Side-chain changes in a minibinder for a DUF1566 protein

The target is the DUF1566 domain-containing protein from Pararobbsia silviterrae.

Target sequence: MGYGSVYQSGYVFAIDDTTATTGSVGGTVLQESDTPSSTEWSNTATELDVLSLTDGAGNTSTIVNALGTLSGYAAPVCSQVGDGGYSDWYLPAIDELDGGTQSAFTILGPLGIPAATDGAYYWSSTEYSADPTIMADAVLVTDISTANVLSGALSKSDSLTVRCARAITTP

Starting binder sequence: QRYTNLEVFGRKYELYLEMAAEAAKASEGEQQAVKLKYVERMLRLAEDNGMPHFRVRLDGRVLTSADLYQ

The predicted pose of the binder on its target:
Amino acid sequence: MGYGSVYQSGYVFAIDDTTATTGSVGGTVLQESDTPSSTEWSNTATELDVLSLTDGAGNTSTIVNALGTLSGYAAPVCSQVGDGGYSDWYLPAIDELDGGTQSAFTILGPLGIPAATDGAYYWSSTEYSADPTIMADAVLVTDISTANVLSGALSKSDSLTVRCARAITTP
Amino acid sequence: QRYTNLEVFGRKYELYLEMAAEAAKASEGEQQAVKLKYVERMLRLAEDNGMPHFRVRLDGRVLTSADLYQ
Repeated sequence: MGYGSVYQSGYVFAIDDTTATTGSVGGTVLQESDTPSSTEWSNTATELDVLSLTDGAGNTSTIVNALGTLSGYAAPVCSQVGDGGYSDWYLPAIDELDGGTQSAFTILGPLGIPAATDGAYYWSSTEYSADPTIMADAVLVTDISTANVLSGALSKSDSLTVRCARAITTP
Repeated sequence: QRYTNLEVFGRKYELYLEMAAEAAKASEGEQQAVKLKYVERMLRLAEDNGMPHFRVRLDGRVLTSADLYQ
């Protein structure tokens, strides 16, 4: 398992080698394609207190509990993804898309992996800390092959593309 | 402020495309200057519209509105 390889139905963009303690290698994978439709982050002006820049799974769990699994908003859409028969797909936090040590767009893009569509806007699960009631963090991908992106906050009511991630399970 | 954040992002993408076209015509020694010109315009557009956390990743560099005051 290395960066850019397909494992458990996604492209590996983060590796957490715990072989010395668990006998296995953890990591995070990005969905092999964008979800088929764009969606809002939410349609309520309500702060959910999902401010983690790195824990998209925890953020997603909180959002899904607040909005409902079948609501059709960004994080709930990820919770309904069934790729590979897995049910633990989540909306990435902002630093899992761009800005973290191992972010999907900066790891996968330069490897020639189709990690995003150029010109598309991607939701993160992270609320914008200065105005979390109305805004969440998003990424506009300008050229995925060189990891050129524009990151910032957009209104939760904007319809953007969703690309989900999941933490791999050790066999 | 007259634009939504989405309209500001869209205008910045247009600036990115203009930058790419102009840089493709420039000599290798001029390409960096072209790119910095357009990034400055993108960051100023963000600043003028109240988006101080807006971030541009270009060619491995991360640039923000703070860089306008350097």

All structures and binding effects described here are computed predictions, and none has been measured.

For predicted binding, is a design with tryptophan in place of the binder's Val56 and proline in place of its Arg57 an upgrade or a downgrade? A large downgrade, so the starting design remains the current lead. In the binder's first strand, Val56 rests on target Leu150, while Arg57 forms a salt bridge with target Asp98 and a backbone hydrogen bond with target Val149. The variant cannot be placed reliably on the target. Proline lacks the amide hydrogen used in strand pairing and tryptophan may be too bulky, so either could be responsible.

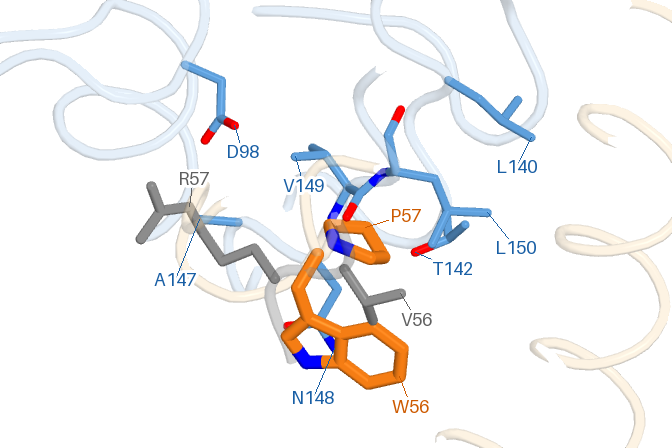
Tryptophan in place of Val56 and proline in place of Arg57, laid onto the earlier pose near target Asp98, Val149 and Leu150, with old side chains gray, new ones orange and target residues blue. These views use one predicted model apiece and draw its polar contacts as dashes; a bond that most other predictions lack is treated as absent in the text.

Does a design with methionine in place of Phe9 and serine in place of His53 lose predicted affinity? No, it gains affinity in the model and becomes the current lead. On the first helix, Met9 keeps the ring's contacts with target Tyr121 and Leu150 but touches less of the surrounding surface. In a loop, Ser53 still lies against target Tyr128, without histidine's hydrogen bond to it. These sparser contacts do not explain the gain, and neither change can be credited alone.

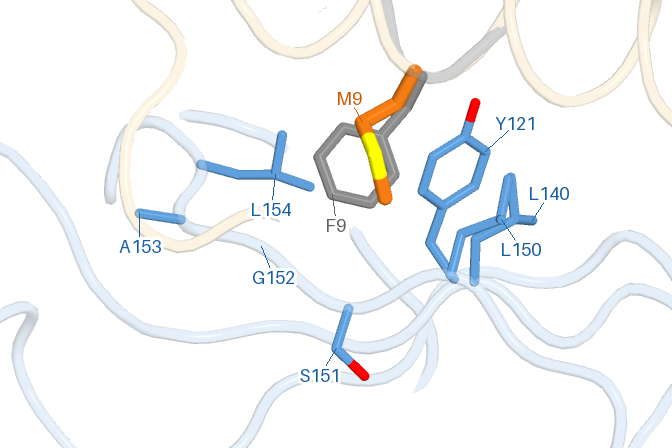
Methionine in place of Phe9, near target Tyr121, Leu140, Leu150 and Leu154.

Do isoleucine in place of Pro52 and histidine in place of Leu58 render the binder less effective? Yes, it is predicted to bind far less well, and both are dropped. Loop position 52 only grazes target Tyr128 either way. His58, on the first strand, gains a hydrogen bond to target Asn148, which leucine hardly reached. However, the binder's first helix loses contacts with target Gly119, Ala153 and Asp158, suggesting that the local gain comes with a poorer overall fit.

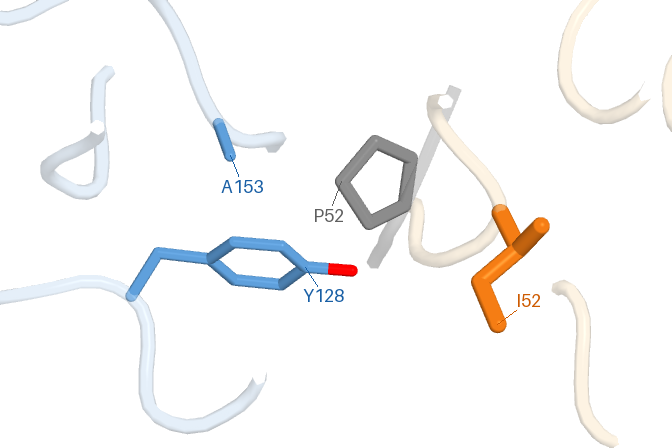
Isoleucine in place of Pro52, near target Tyr128 and Ala153.

In the computational model, do isoleucine in place of Val56 and tyrosine in place of Leu63 tighten or loosen the complex? They tighten it, and both join the current lead. Ile56 sits on target Leu150 as valine did, and binder Phe54 gains contact with target Ser151. Position 63, on the second strand, has no lasting target contact before or after. Isoleucine's extra carbon may improve the hydrophobic fit, though a contribution from tyrosine cannot be excluded.

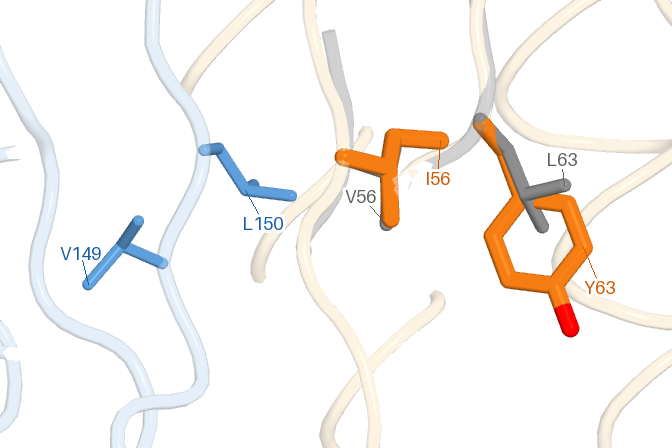
Isoleucine in place of Val56 and tyrosine in place of Leu63, shown with target Val149 and Leu150.

Assume glutamine is introduced in place of Arg55. Is binding predicted to drop? No, it is predicted to stay about level, and the current lead stands. This strand position loses its salt bridge and hydrogen bond to target Asp98 but keeps its backbone pairing with target Ser151. The charge therefore seems dispensable here.

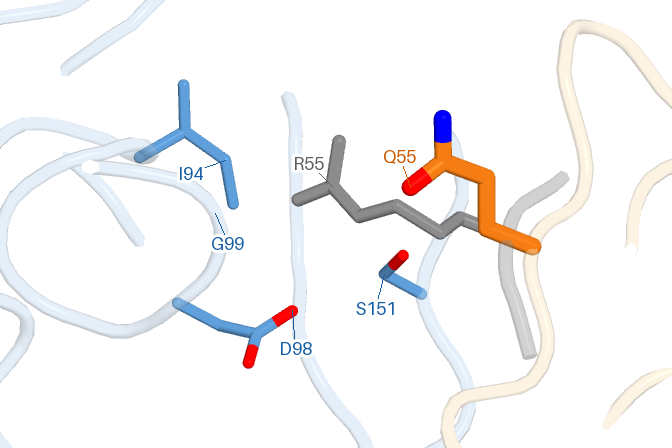
Glutamine in place of Arg55, near target Asp98 and Ser151.

Up, down, or flat: predicted binding with alanine in place of Lys12? Up, and this design becomes the current lead. Both side chains only brush target Leu150 from the first helix. Elsewhere, binder Met9, Tyr16 and Met51 gain contacts with target Ser151, Asn148 and Gly152 respectively, while binder Arg55 lets go of target Asp98 and binder Phe54 of target Ser151. Replacing a long, charged side chain with a small, helix-favoring one may let its neighbors settle closer.

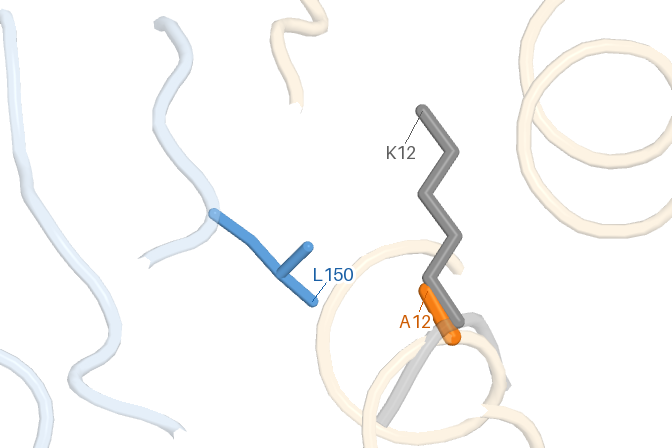
Alanine in place of Lys12, near target Leu150.

Is a design with proline in place of Ser27 and lysine in place of Pro52 an upgrade or a downgrade for predicted binding? Neither; it is a sideways move and is not carried forward. Both positions lie in loops. Before and after, position 27 makes no stable target contact and position 52 only skims target Tyr128, so little changes at the interface.

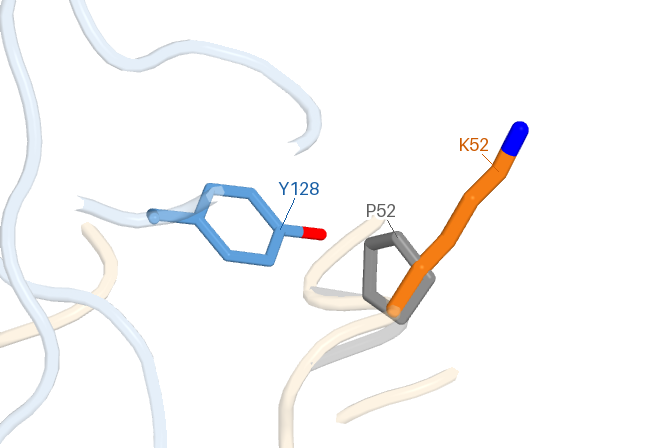
Lysine in place of Pro52, near target Tyr128.

Does the binder lose affinity with tyrosine in place of Met9 and glycine in place of Ala12? No, predicted affinity is roughly preserved, and the current lead stays. Tyr9 retains methionine's contacts, reaches target Gly152 and Leu154, and hydrogen-bonds to the target backbone at Ala138 and Gly152. Gly12, like alanine, scarcely meets target Leu150. Glycine's flexibility in a helix may offset a benefit from tyrosine, or the added contacts may be worth little.

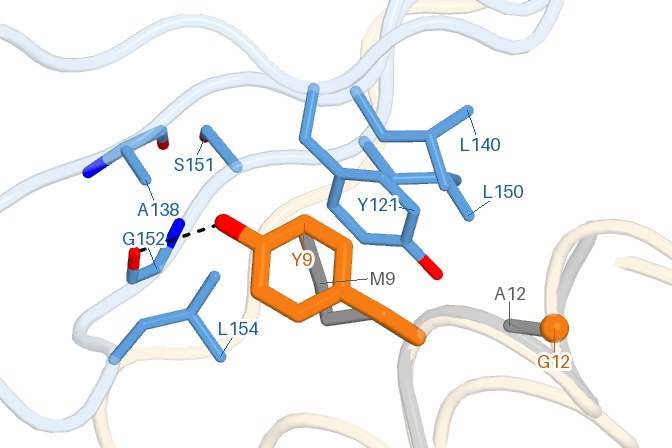
Tyrosine in place of Met9 and glycine in place of Ala12, near target Tyr121, Ala138, Leu150 and Gly152.

Do tryptophan in place of Leu6 and glutamine in place of Arg55 make the binder less effective? No, it is predicted to bind about equally well, and neither is kept. On the first helix, Trp6 lies against target Tyr121, Leu154 and Asp158 as leucine did, and adds a hydrogen bond from its backbone to that tyrosine. The site apparently has room for a larger side chain without rewarding it. Gln55 again preserves the backbone bond to target Ser151.

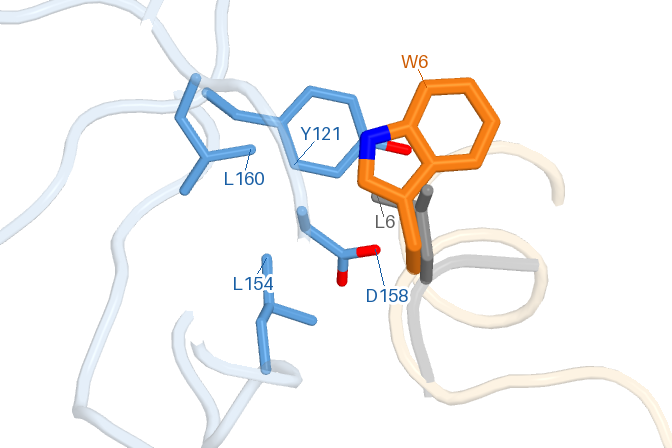
Tryptophan in place of Leu6, near target Tyr121, Leu154 and Asp158.

Do valine in place of Leu6 and lysine in place of Arg57 tighten or loosen the modelled complex? Neither; it is essentially unchanged, and the current lead holds. Val6 keeps leucine's partners and adds a backbone hydrogen bond to target Tyr121. Lys57 maintains the salt bridge to target Asp98 and the pairing with target Val149, and hydrogen-bonds to target Thr106. Either positive side chain appears to suit the nearby acid.

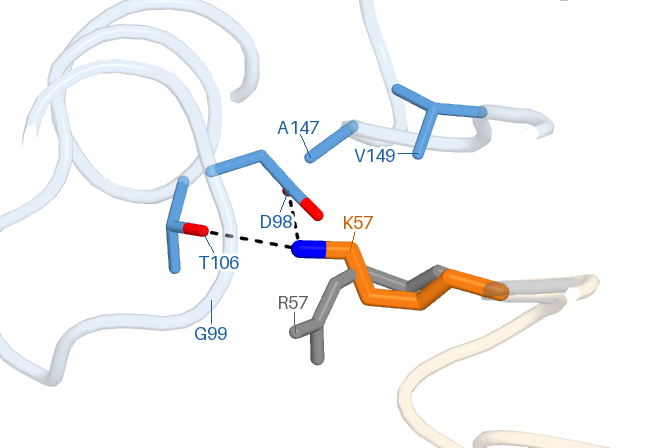
Lysine in place of Arg57, near target Asp98, Thr106 and Val149.

Suppose arginine is put in place of Met9. Is binding predicted to drop? Yes, sharply, so methionine stays. Arg9 still touches target Tyr121 and Leu140, but leaves target Leu150 and Ser151 and hydrogen-bonds to the backbone of target Ala153, while binder Asn5 loses its own bond there. Since phenylalanine, methionine and tyrosine are all accommodated, the likely cost is burying a charge in a largely hydrophobic patch.

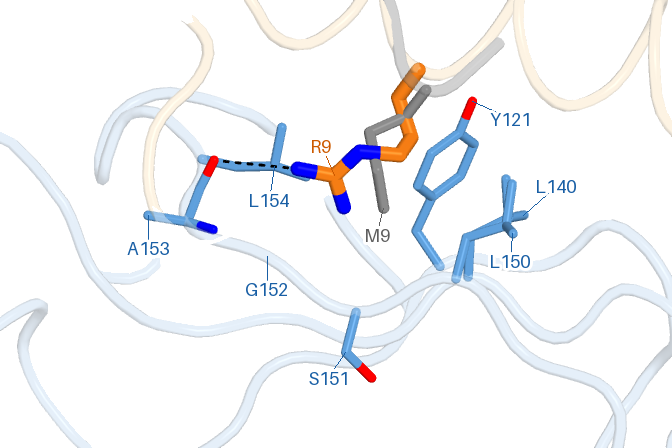
Arginine in place of Met9, near target Tyr121, Leu140, Leu150 and Ala153.

Up, down, or flat: computed binding with arginine in place of Met9 and methionine in place of Arg57? Far down, and the current lead is retained. Arg9 now hydrogen-bonds to the backbone of target Gly152 and loses both target Leu140 and Leu150. Met57 keeps the strand pairing but cannot form a salt bridge with target Asp98, which binder Arg55 takes up instead. Arg9 alone already gives a large predicted loss, so the cost of Met57 is unclear.

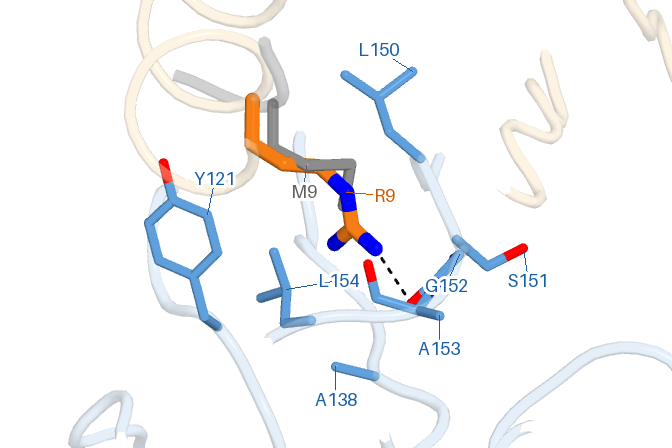
Arginine in place of Met9, near target Tyr121, Leu150 and Gly152.

For predicted binding, is a design with glutamine in place of Met42 and leucine in place of Phe54 an upgrade or a downgrade? Neither; it moves sideways and is set aside. Position 42, on the second helix, hardly reaches target Leu150 with either residue. In the loop, Leu54 makes only glancing contact with that leucine, where phenylalanine rested against it, which suggests the ring is not essential.

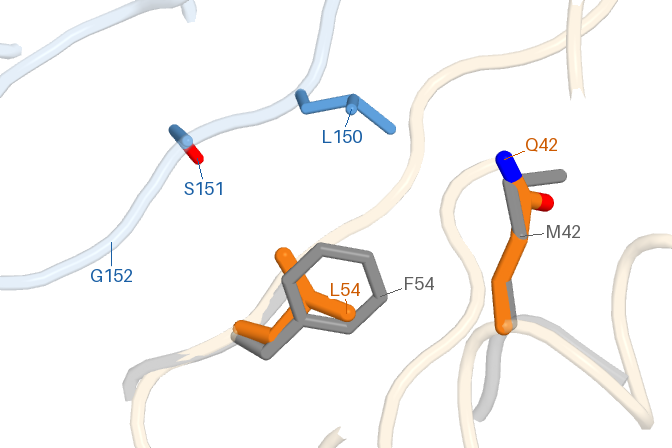
Glutamine in place of Met42 and leucine in place of Phe54, near target Leu150 and Ser151.

Does a design with tyrosine in place of Met42 and phenylalanine in place of Ile56 lose affinity? Yes, the predicted loss is large, and neither change is kept. Both new rings press on target Leu150, which isoleucine already contacted and methionine only brushed. Binder Tyr13 loses target Leu140, binder Met9 loses target Ser151, and binder Tyr16 shifts its hydrogen bond from target Asn148 to Asp143. The added bulk may displace the first helix. That would fit the earlier result with Trp56, though neither aromatic residue at position 56 is tested alone.

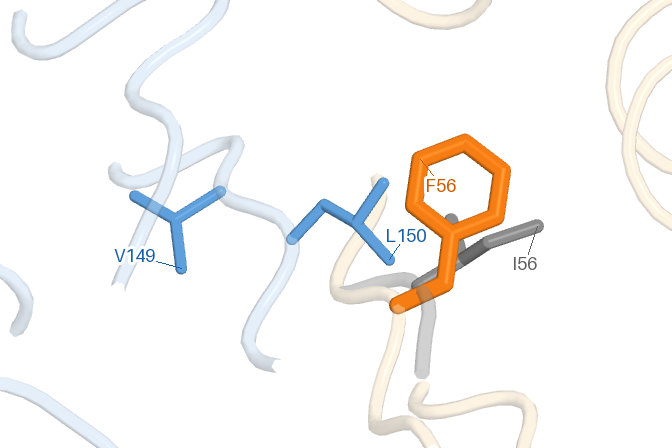
Phenylalanine in place of Ile56, near target Val149 and Leu150.

Do isoleucine in place of Leu6 and lysine in place of Arg57 render the binder less effective? No, it is about equally effective in the model, and the current lead remains. Ile6 keeps leucine's contacts and adds the backbone bond to target Tyr121. Lys57 again holds the salt bridge to target Asp98, while bonding to target Thr106 and touching target Ala147 and Val149. Both changes conserve the side chain's character, which probably explains the level result.

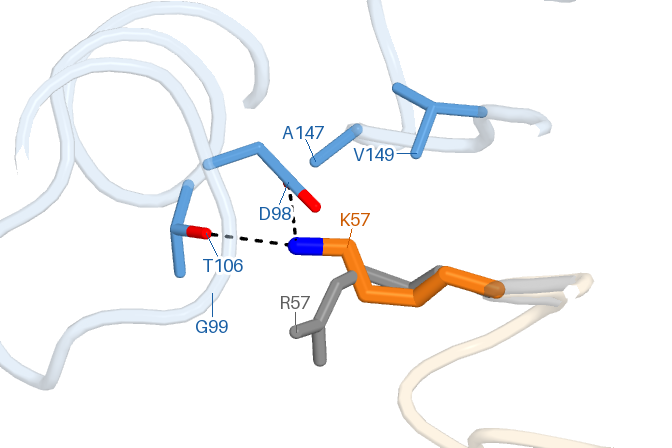
Lysine in place of Arg57, near target Asp98, Thr106, Ala147 and Val149.

In the model, does leucine in place of Pro52 tighten or loosen the complex? Neither, so proline stays. Leucine makes the same marginal contact with target Tyr128, and this loop position seems to offer little to grip. With lysine also tolerated here, suspicion for the earlier loss with Ile52 and His58 leans toward the histidine, without proof.

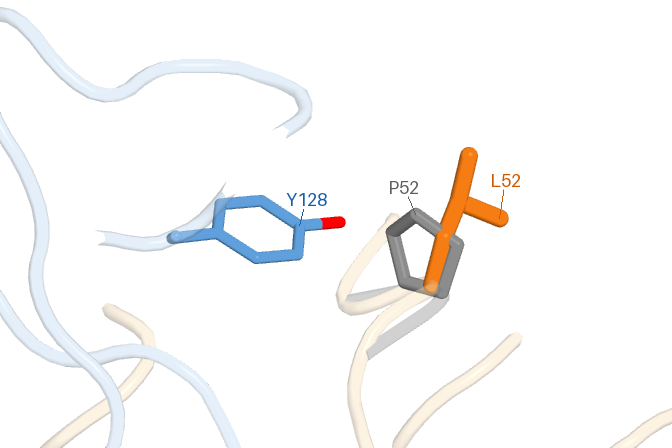
Leucine in place of Pro52, near target Tyr128.

Assume lysine is introduced in place of Arg2 and leucine in place of Tyr13. Is binding predicted to drop? No, it is predicted to stay about level, and the current lead is unchanged. Loop position 2 has no persistent target contact either way. On the first helix, Leu13 gives up target Gly119 but still covers target Leu140 and Thr142, so a nonaromatic hydrophobic side chain appears sufficient.

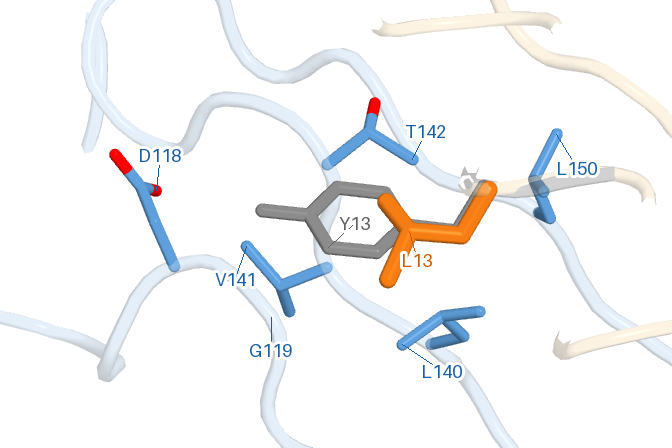
Leucine in place of Tyr13, near target Gly119, Leu140 and Thr142.

Up, down, or flat: predicted binding with arginine in place of Glu40? Flat, and the change is not adopted. Neither residue makes lasting contact with the target from this spot on the second helix, which is probably why reversing the charge matters so little.

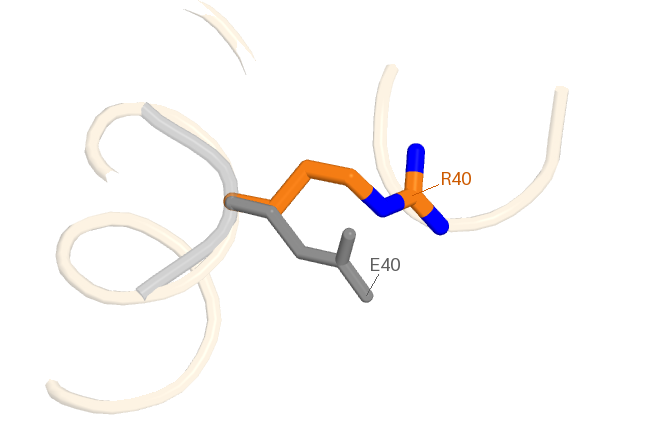
Arginine in place of Glu40, with no target residue close enough to be drawn.

Which design is best overall? It is the one with methionine in place of Phe9, alanine in place of Lys12, serine in place of His53, isoleucine in place of Val56 and tyrosine in place of Leu63. It is predicted to bind far better than the starting design, and its interface is modelled with confidence.

Final binder sequence: QRYTNLEVMGRAYELYLEMAAEAAKASEGEQQAVKLKYVERMLRLAEDNGMPSFRIRLDGRVYTSADLYQ

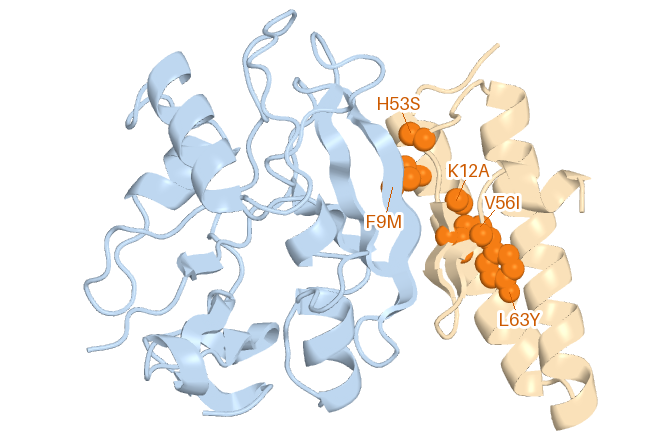
The whole final complex, with the target pale blue, the binder pale orange and the side chains that differ from the start as orange spheres.

What does this target want from a binder? The predictions favor a helix laid across the hydrophobic patch of target Tyr121, Leu140, Leu150 and Leu154, carried by binder positions 6, 9 and 13. Position 6 accepts hydrophobic side chains from valine to tryptophan, and position 13 takes tyrosine or leucine. Position 9 does best with an uncharged residue such as methionine or tyrosine, and alanine is preferred to lysine at position 12. At either end, binder Asn5 and Tyr16 hydrogen-bond to target Ala153 and Asn148.

Beside the helix, the predictions favor a strand whose backbone at positions 55 and 57 pairs with target Ser151 and Val149. Arginine or lysine at 57 meets target Asp98, position 55 needs no charge, and a medium-sized branched residue such as isoleucine at 56 rests on target Leu150. Serine at loop position 53 fits against target Tyr128, though its benefit is seen only together with Met9. The clearest thing to avoid is arginine at position 9. Designs with paired changes also argue against proline at 57, aromatic bulk at 56 and 42, and possibly histidine at 58.